Editing an antibody Fv against peptidyl-tRNA hydrolase

The target, peptidyl-tRNA hydrolase (residues written without a prefix): MHREVGPAFRVVRKMAASGAEPQVLVQYLVLRKDLSQAPFSWPAGALIAQACHAATAALHTYRDHPHTAAYLQELGRMRKVVLEAPDETTLKELAETLQQKNIDHMLWLEQPENITTCIALRPYPKEEVGQYLKKFRLFK

The starting Fv (heavy chain H: and light chain L:, each numbered sequentially): VH: EVQLVQSGAEVKKPGASVKVSCKASGYNITYFKIYWVRQAPGQGLEWIGEIYLPQGLINFNEKFKSRATLTVDTSTSTAYLELSSLRSEDTAVYYCARHSGPHYWGQGTLVTVSS VL: DIQMTQSPSSLSASVGDRVTITCKASQNIESQLAWFQQKPGKAPKGLIYSASYLQSGVPSRFSGSGSGTDFTLTISSLQPEDFATYYCQQNNDVPRTFGQGTKVEIK

Predicted starting complex, target first:
């Protein structure tokens, strides 16, 4: 299951008594589905490693951003969503769009194969990035 | 501790080229976009272009596209702007800047184009 | 190209005044707006990014607000060191574009 990690919904955010709800931060990932299929046929562990690489790189690279700092401030409440792209071409097209729109991300290049495998954004409110990600479904 | 240090002032004749350097320290230059911006005397800021090395992407203001070249030498952590076919209206202070959420700027490089 | 229009072009104010500068984008830029301060002979200095996030080391008297097309930089109590020119920049689309600047002068 590649759903968000943690409680079924964000009540763990300890809803503020003042009525203001904190903005929910999510780290979105887009992982190549074709790597699990012929002819690549990568095992599940290799795919999971790609997502971990990209996510870690994005968090480290953008660590000075207040969203990244806030996301990491409560480690038990981190949320990730893993979406799938059908192939490398689709992944690279997304990366170009994110670059043009100044959406902070990391495009993971896996060695020794020298192929791109995963995009990870830094933590964002869903509404700031949803328009770029809406055509991608959850990775299954 | 992010720091961008640019090359010194240049005086050029019309038709020449100039190459401005921008040395980055305190971070890995390969993972951040570098903007190039200029400011003519008494005027505002004008975006020239940007380079983002991980995806090999370079974008230009169309005004400069035919005359500008952006490169990065990762071994020296240095970005370069080369502007050719200089004209007197290219006289300006040229800046490099690191784009991330926070912005960091080089000190500027004055390029003077005069006969 | 997205045009960024600042208002006013210049203003005169006294130490202690509340100063408000606006920036209007010709198209929706979400929250992809930065504010910079520039003093004569110096490089621009980042103040605000993503419309409302204060850059590290910038005094809390500076704040930014807005989304979409209408943005505001506020200095809650002007200090002597705040007399400078202020620029907005959109980072949503290529080409990246700046406002024409707002000069804040001592009255």
């Amino acid at each position: 299951m590649h759903r968000e990690v943690g409680p079924a919904f964000r009540v763990v955010r300890k809803m503020a008594a003042s009525g203001a709800e904190p903005q929910v931060l999510v780290q979105y990932l887009v992982l190549r589905k074709d790597l699990s299929q012929a002819p690549f046929s990568w095992p599940a562990g290799a795919l999971i490693a790609q997502a971990c690489h990209a996510a870690t790189a994005a968090l480290h690279t953008y660590r000075d951003h207040p969203h990244t700092a806030a996301y990491l401030q409560e480690l038990g409440r981190m949320r990730k969503v893993v979406l799938e792209a059908p192939d490398e071409t689709t992944l690279k097209e997304l990366a170009e769009t994110l670059q043009q729109k100044n959406i902070d991300h990391m495009l993971w290049l896996e060695q020794p194969e020298n192929i791109t495998t995963c995009i990870a954004l830094r933590p964002y409110p869903k509404e700031e990035v949803g328009q770029y990600l809406k055509k991608f479904r959850l990775f299954k | 501790e992010v720091q961008l240090v640019q090359s010194g002032a240049e005086v050029k004749k019309p038709g020449a080229s100039v190459k401005v350097s921008c040395k980055a320290s305190g971070y890995n230059i390969t993972y951040f976009k570098i903007y190039w911006v200029r400011q003519a005397p008494g005027q505002g800021l004008e975006w020239i272009g940007e380079i983002y090395l991980p995806q090999g992407l370079i974008n230009f203001n169309e005004k400069f596209k035919s005359r500008a070249t952006l490169t990065v030498d990762t071994s020296t952590s240095t970005a370069y702007l080369e502007l050719s076919s200089l004209r007197s209206e290219d006289t300006a202070v040229y800046y490099c800047a690191r784009h991330s959420g926070p912005h960091y700027w080089g000190q500027g490089t004055l390029v003077t184009v005069s006969s | 190209d997205i045009q960024m229009t600042q208002s006013p072009s210049s203003l005169s104010a006294s130490v202690g005044d509340r100063v408000t500068i606006t920036c209007k984008a010709s198209q929706n830029i979400e929250s992809q707006l930065a504010w910079f301060q520039q003093k004569p002979g110096k490089a621009p200095k980042g103040l605000i990014y993503s419309a409302s996030y204060l850059q590290s080391g910038v005094p809390s008297r500076f704040s930014g607000s807005g989304s979409g097309t209408d943005f505001t930089l506020t200095i809650s109590s002007l200090q002597p060191e705040d007399f400078a020119t202020y620029y907005c920049q959109q980072n949503n689309d290529v080409p990246r574009t700046f406002g024409q600047g707002t000069k804040v002068e001592i009255k």

Every structure and outcome here came from comparing computed predictions, and none was measured.

1. The first candidate combined H:S100Y, L:E30A, L:N91A and L:D93T. H:S100 grazed Y62, L:E30 hydrogen-bonded to Q131, the L:N91 backbone bonded to N102, and L:D93 formed a salt bridge with K101. Our model suggested that the edits hindered recognition, so the starting Fv remained the working design. H:Y100 packed against D104, but the Q131 bond and K101 bridge vanished. Stripping two acids of their partners probably outweighed the added packing.

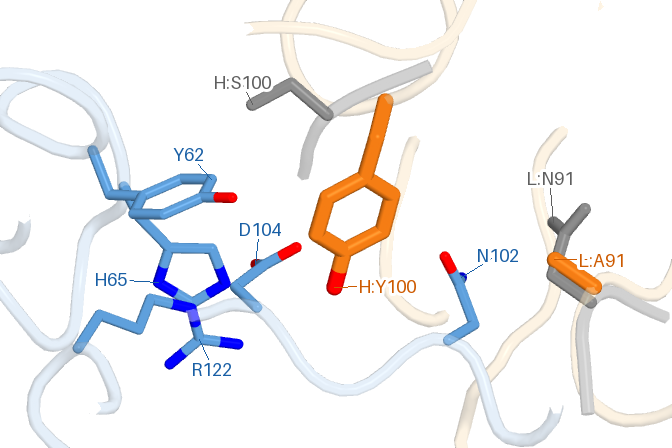
H:S100Y and L:N91A near Y62, N102 and D104, with old side chains gray, new ones orange and target residues blue. Only one of the repeated predictions is pictured each time, with dashes for its possible hydrogen bonds; a bond that most other predictions lack is treated as absent in the text.

2. Next came H:H99R and L:N92Y. The histidine rested against N102, while the asparagine brushed Q100, K101 and Y132. This pair was predicted to bind more loosely and was dropped. H:R99 hydrogen-bonded to N102 and bridged to D104, while L:Y92 remained peripheral. H:Y35 lost its N102 bond, but the contacts did not clearly explain the setback.

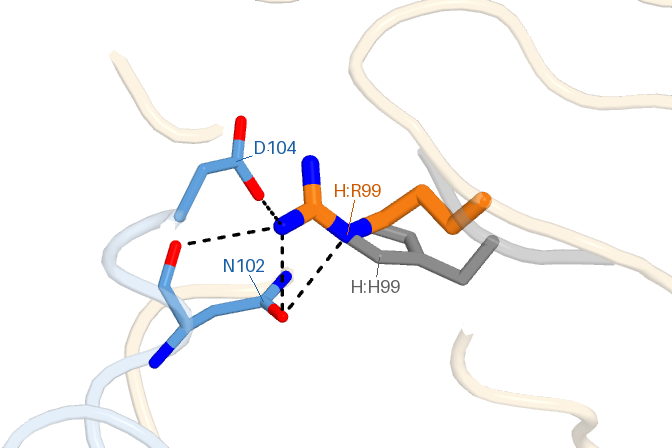
H:H99R beside N102 and D104.

3. H:H99R returned with L:Q32L, replacing the histidine against N102 and a glutamine that bonded to the K101 and N102 backbones. The computed verdict was a gain, and both edits entered the working design. L:L32 lay against K101, plausibly suiting the lysine's hydrocarbon stem. H:R99 only skimmed N102 this time, while neighboring H:R98 gained a salt bridge with D64, so some benefit may have been indirect.

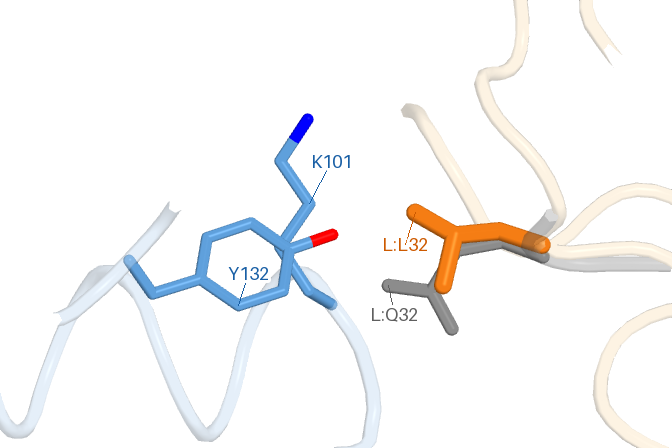
L:Q32L near K101 and Y132, with the old binder overlaid on the new pose.

4. L:Y49I and L:S56T changed a framework tyrosine that packed against and hydrogen-bonded to H65, and a serine at the edge of P66. The predicted effect was unfavorable, and neither was kept. L:I49 still met H65, and L:T56 stayed marginal. Losing the tyrosine's hydrogen bond was the likeliest cost.

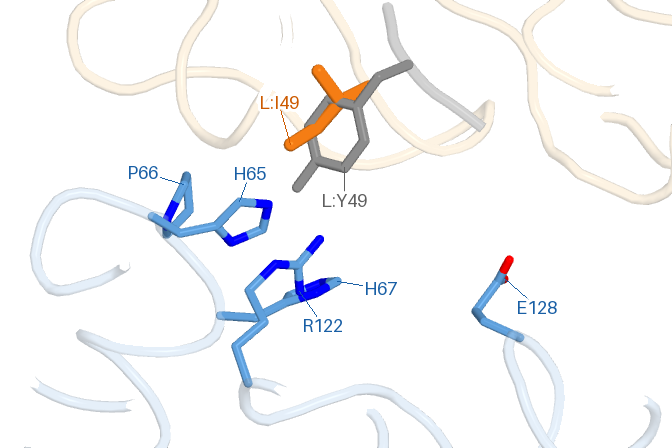
L:Y49I beside H65, P66 and H67.

5. H:S100K and L:N92V replaced a serine lightly touching Y62 and D104 and an asparagine now bonded to K101. Our model suggested that they severely hindered recognition, and both were discarded. The binder could not be placed reliably, leaving no trustworthy contacts to explain why.

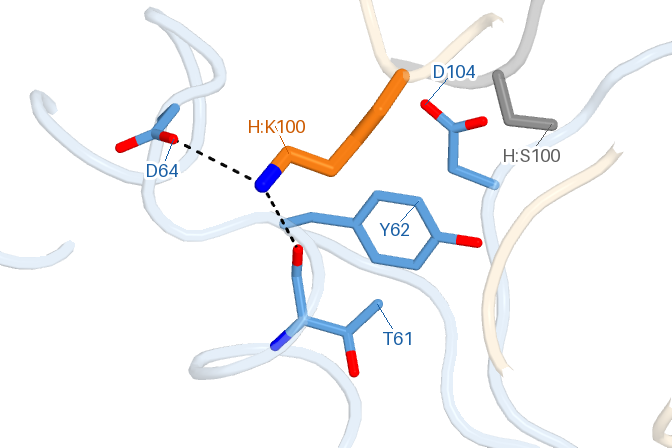
H:S100K with T61, Y62, D64 and D104.

6. This candidate carried H:Q55E, H:L57Y, L:S31N and L:N92Y. H:Q55 contacted A95 and Q99, H:L57 leaned on Q99, L:S31 had no steady partner, and L:N92 bonded to K101. It was predicted to bind more tightly and became the working design. In a shifted pose, H:E55 hydrogen-bonded to Q99 and H105, H:Y57 spread across E96, Q99 and Q100, and L:N31 bonded to E128, while L:Y92 made only glancing contacts. H:R99 bridged to D104 as H:R98 released D64. Broader packing and new polar partners probably helped, though no edit could be credited alone.

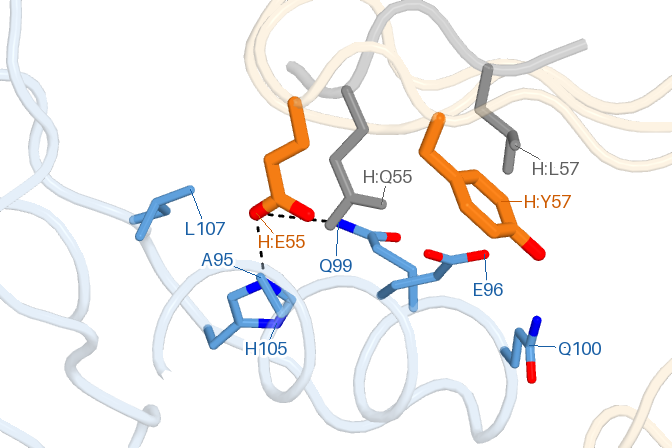
H:Q55E and H:L57Y among E96, Q99, Q100, H105 and L107.

7. H:F32H, H:Y52R, L:E30N and L:N91G came together. The old residues touched T61 and Y62, Q99, Q131, and N102, respectively. The computed verdict was neutral, so the working design stood. H:R52 added hydrogen bonds to Y62 and the H105 backbone, perhaps offsetting the faded contacts of H:H32 and L:N30. L:G91 preserved the N102 bond, which needed only its backbone.

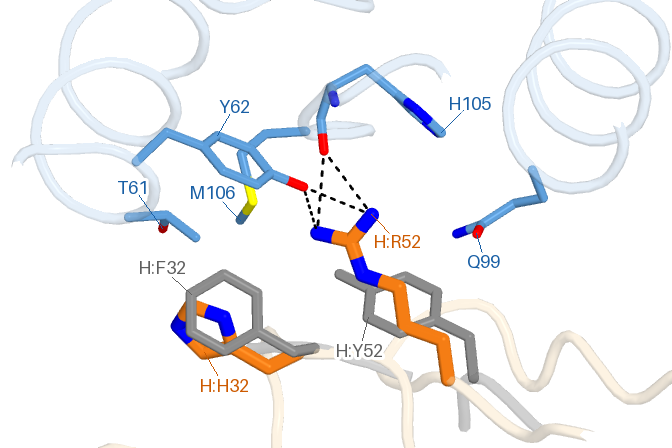
H:Y52R and H:F32H near T61, Y62, Q99 and H105.

8. H:E55D shortened the acid bonded to Q99 and H105, and H:R99D reversed the charge paired with D104. The predicted effect was strongly unfavorable, and the pair was dropped. H:D55 retained only packing against L107, and H:D99 merely grazed N102. The shorter acid probably could not reach its partners, while D104 may have repelled the new negative charge.

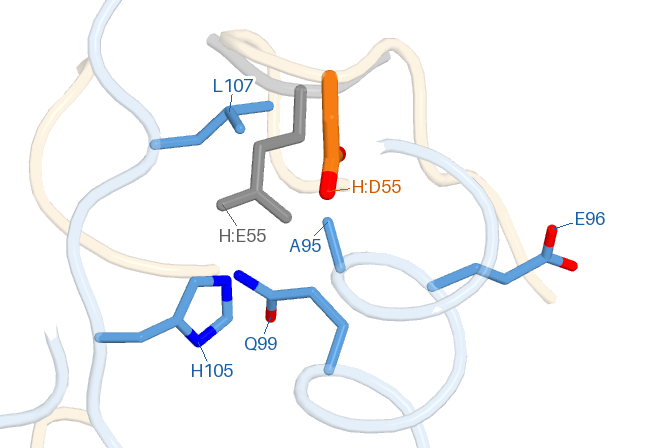
H:E55D near Q99, H105 and L107.

9. L:N91G and L:V94P altered the third light-chain loop, where the asparagine's backbone bonded to N102 and the valine brushed Q100. Our model suggested that they enhanced recognition, and both were carried forward. L:G91 kept the backbone bond, and L:P94 settled against Q100. Glycine's flexibility and proline's rigid ring may together have fitted the loop to this surface.

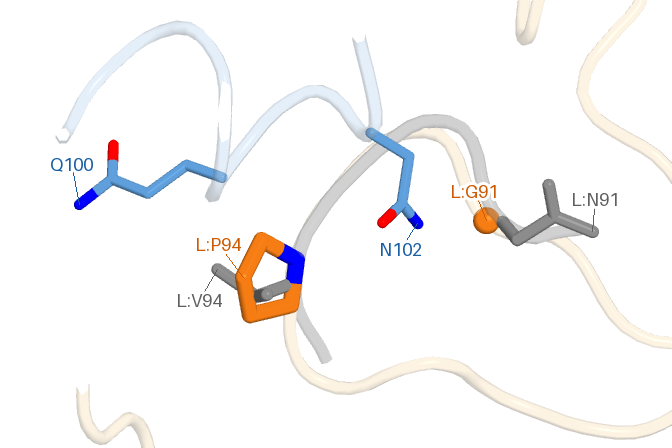
L:N91G and L:V94P beside Q100 and N102.

10. H:R99W and L:D93I put hydrophobic side chains in place of the charges paired with D104 and K101. Predicted binding was looser, so neither stayed. H:W99 packed against and hydrogen-bonded to N102, and L:I93 lay against K101. Those contacts apparently could not replace the salt bridges.

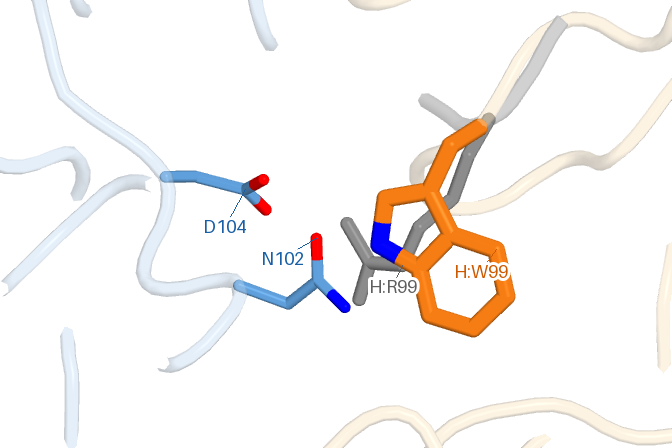
H:R99W beside N102 and D104.

11. The next set was H:F32L, L:L32M, L:Y53H and L:Y92F. H:F32 covered T61 and Y62, L:Y53 met P66 and bonded to H67, and L:L32 and L:Y92 sat loosely around K101. The computed verdict was a large loss, and the set was rejected. L:M32 and L:F92 packed against K101, but H:L32 lost steady contact, L:H53 missed the H67 bond, and H:K33 gave up its bonds to Q99 and N102. The extra packing seemed poor compensation.

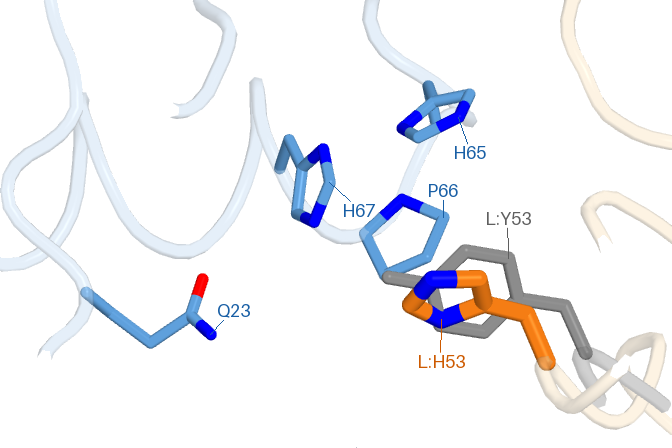
L:Y53H near H65, P66 and H67.

12. H:Y52W enlarged a ring resting on Q99, and H:R99Y replaced the arginine engaging N102 and D104. The modelled effect was strongly unfavorable, leaving the working design unchanged. H:W52 reached both Q99 and H105, while H:Y99 kept only the N102 packing. The missing D104 bridge was again a suspect, although tryptophan's bulk could also have mattered.

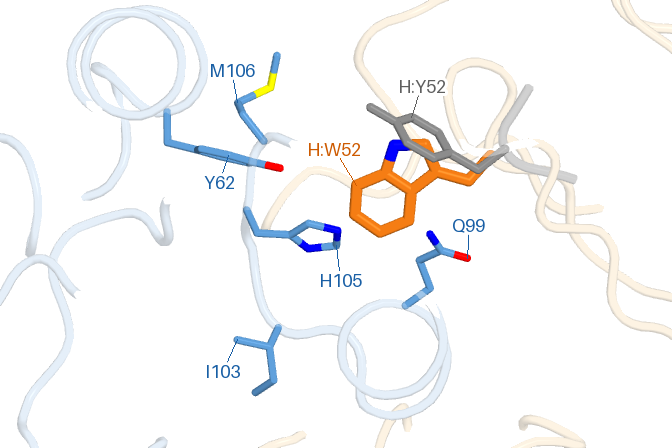
H:Y52W among Y62, Q99, H105 and M106.

13. H:Y57R and L:D93N changed the ring spanning E96, Q99 and Q100 and the acid paired with K101. Our model suggested that they greatly hindered recognition, and both were set aside. H:R57 gained a salt bridge with E96 but left Q100, L:N93 held K101 by a hydrogen bond alone, and H:E55 disengaged from Q99. The new charge pair apparently did not repay the disruption.

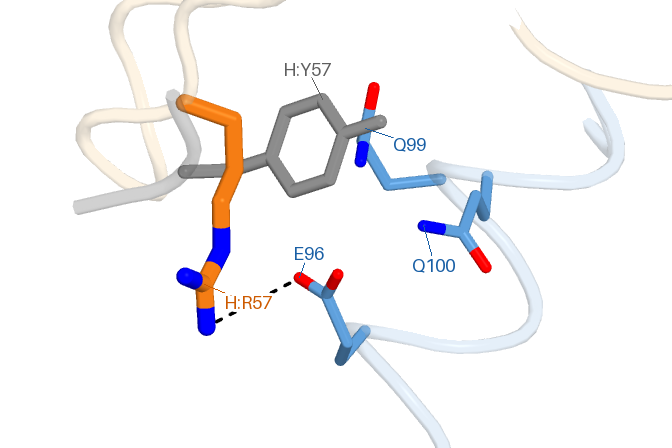
H:Y57R beside E96, Q99 and Q100.

14. H:F32L removed the ring against T61 and Y62, while L:L32F added one where leucine skimmed K101 and N102. Binding was predicted to be much looser, and the swap was dropped. H:L32 again found no steady partner, L:F32 only brushed K101 and Y132, and L:N31 lost its E128 bond. As in candidate 11, leucine seemed too small to do the heavy-chain ring's job.

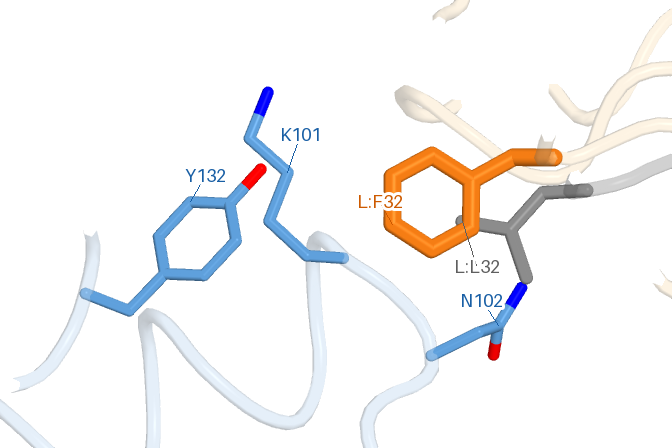
L:L32F near K101, N102 and Y132.

15. H:E55L, H:Y57F, L:Y92F and L:D93A all reduced polarity. H:E55 bonded to Q99 and H105, H:Y57 covered E96, Q99 and Q100, and L:Y92 grazed K101, the salt-bridge partner of L:D93. The computed verdict was a large loss, and none was kept. H:L55 packed against K92 and L107, H:F57 against E96 and L:F92 against K101, while L:A93 hardly reached Q100. Hydrophobic contact was probably no substitute for the lost hydrogen bonds and charge pairing.

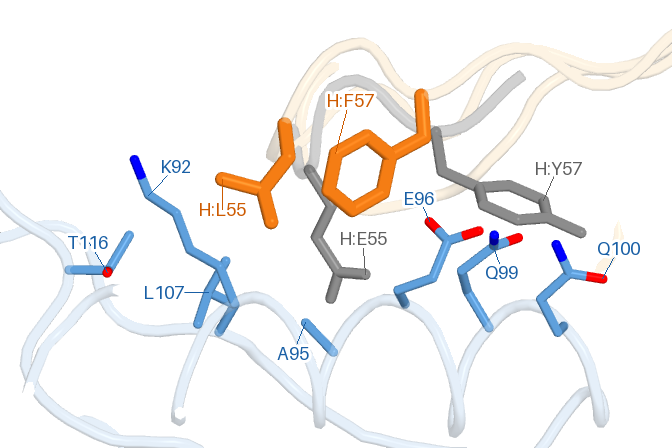
H:E55L and H:Y57F among K92, E96, Q99, Q100 and L107.

16. This candidate joined H:F32Y, L:E30D, L:G91F and L:Y92S. The old residues provided packing against T61 and Y62, a Q131 bond, a backbone bond to N102, and light contacts around K101, respectively. The predicted effect was unfavorable, and the working design stood. H:Y32 kept its packing and added a bond to the T61 backbone, L:F91 retained the N102 bond, and L:S92 stayed marginal. The shorter L:D30 lost the Q131 bond, a plausible cost, as was giving up glycine's flexibility.

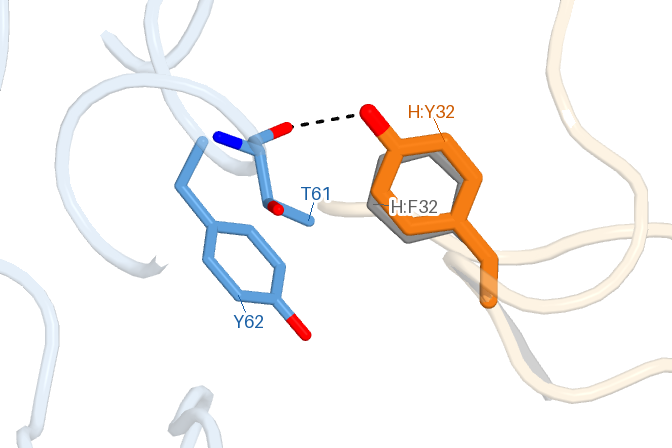
H:F32Y beside T61 and Y62.

The best design overall was candidate 9, carrying H:Q55E, H:L57Y, H:H99R, L:S31N, L:Q32L, L:N91G, L:N92Y and L:V94P. It had a confidently modelled interface and was predicted to bind far better than the starting Fv.

Its sequence: VH: EVQLVQSGAEVKKPGASVKVSCKASGYNITYFKIYWVRQAPGQGLEWIGEIYLPEGYINFNEKFKSRATLTVDTSTSTAYLELSSLRSEDTAVYYCARRSGPHYWGQGTLVTVSS VL: DIQMTQSPSSLSASVGDRVTITCKASQNIENLLAWFQQKPGKAPKGLIYSASYLQSGVPSRFSGSGSGTDFTLTISSLQPEDFATYYCQQGYDPPRTFGQGTKVEIK

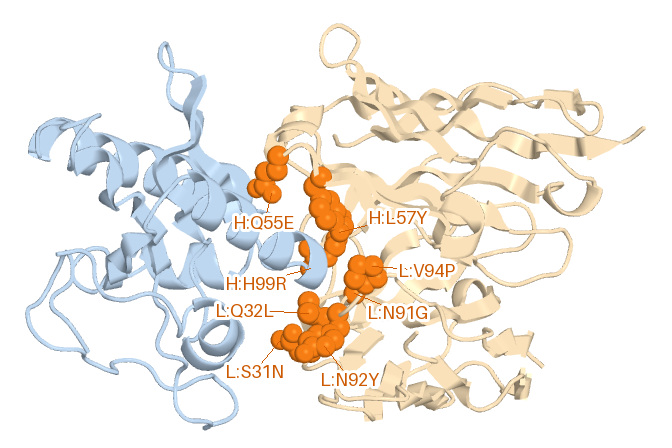
The final complex, with the target pale blue, the binder pale orange and side chains changed from the start as orange spheres.

The predictions favored a binder that matched the polar stretch from Q99 to H105 with partners of suitable charge and reach: H:R99 for D104, L:D93 for K101, H:E55 for Q99 and H105, and H:K33 for Q99 and N102. L:R96 bonded to the target's backbone there, while L:E30 and L:N31 reached Q131 and E128. Aromatic rings supplied much of the packing, with H:Y31 and H:F32 at the T61 and Y62 patch, H:Y52 and H:Y57 around Q99, and L:Y53 at P66 and H67. The pairing of L:G91 and L:P94 suited the loop facing N102 and Q100.

The predictions disfavored shortening the hydrogen-bonding glutamates, trading salt bridges for hydrophobic contact, and replacing H:F32 or L:Y49 with aliphatic side chains. Because the edits always came in groups, each of these single-position preferences remained an inference.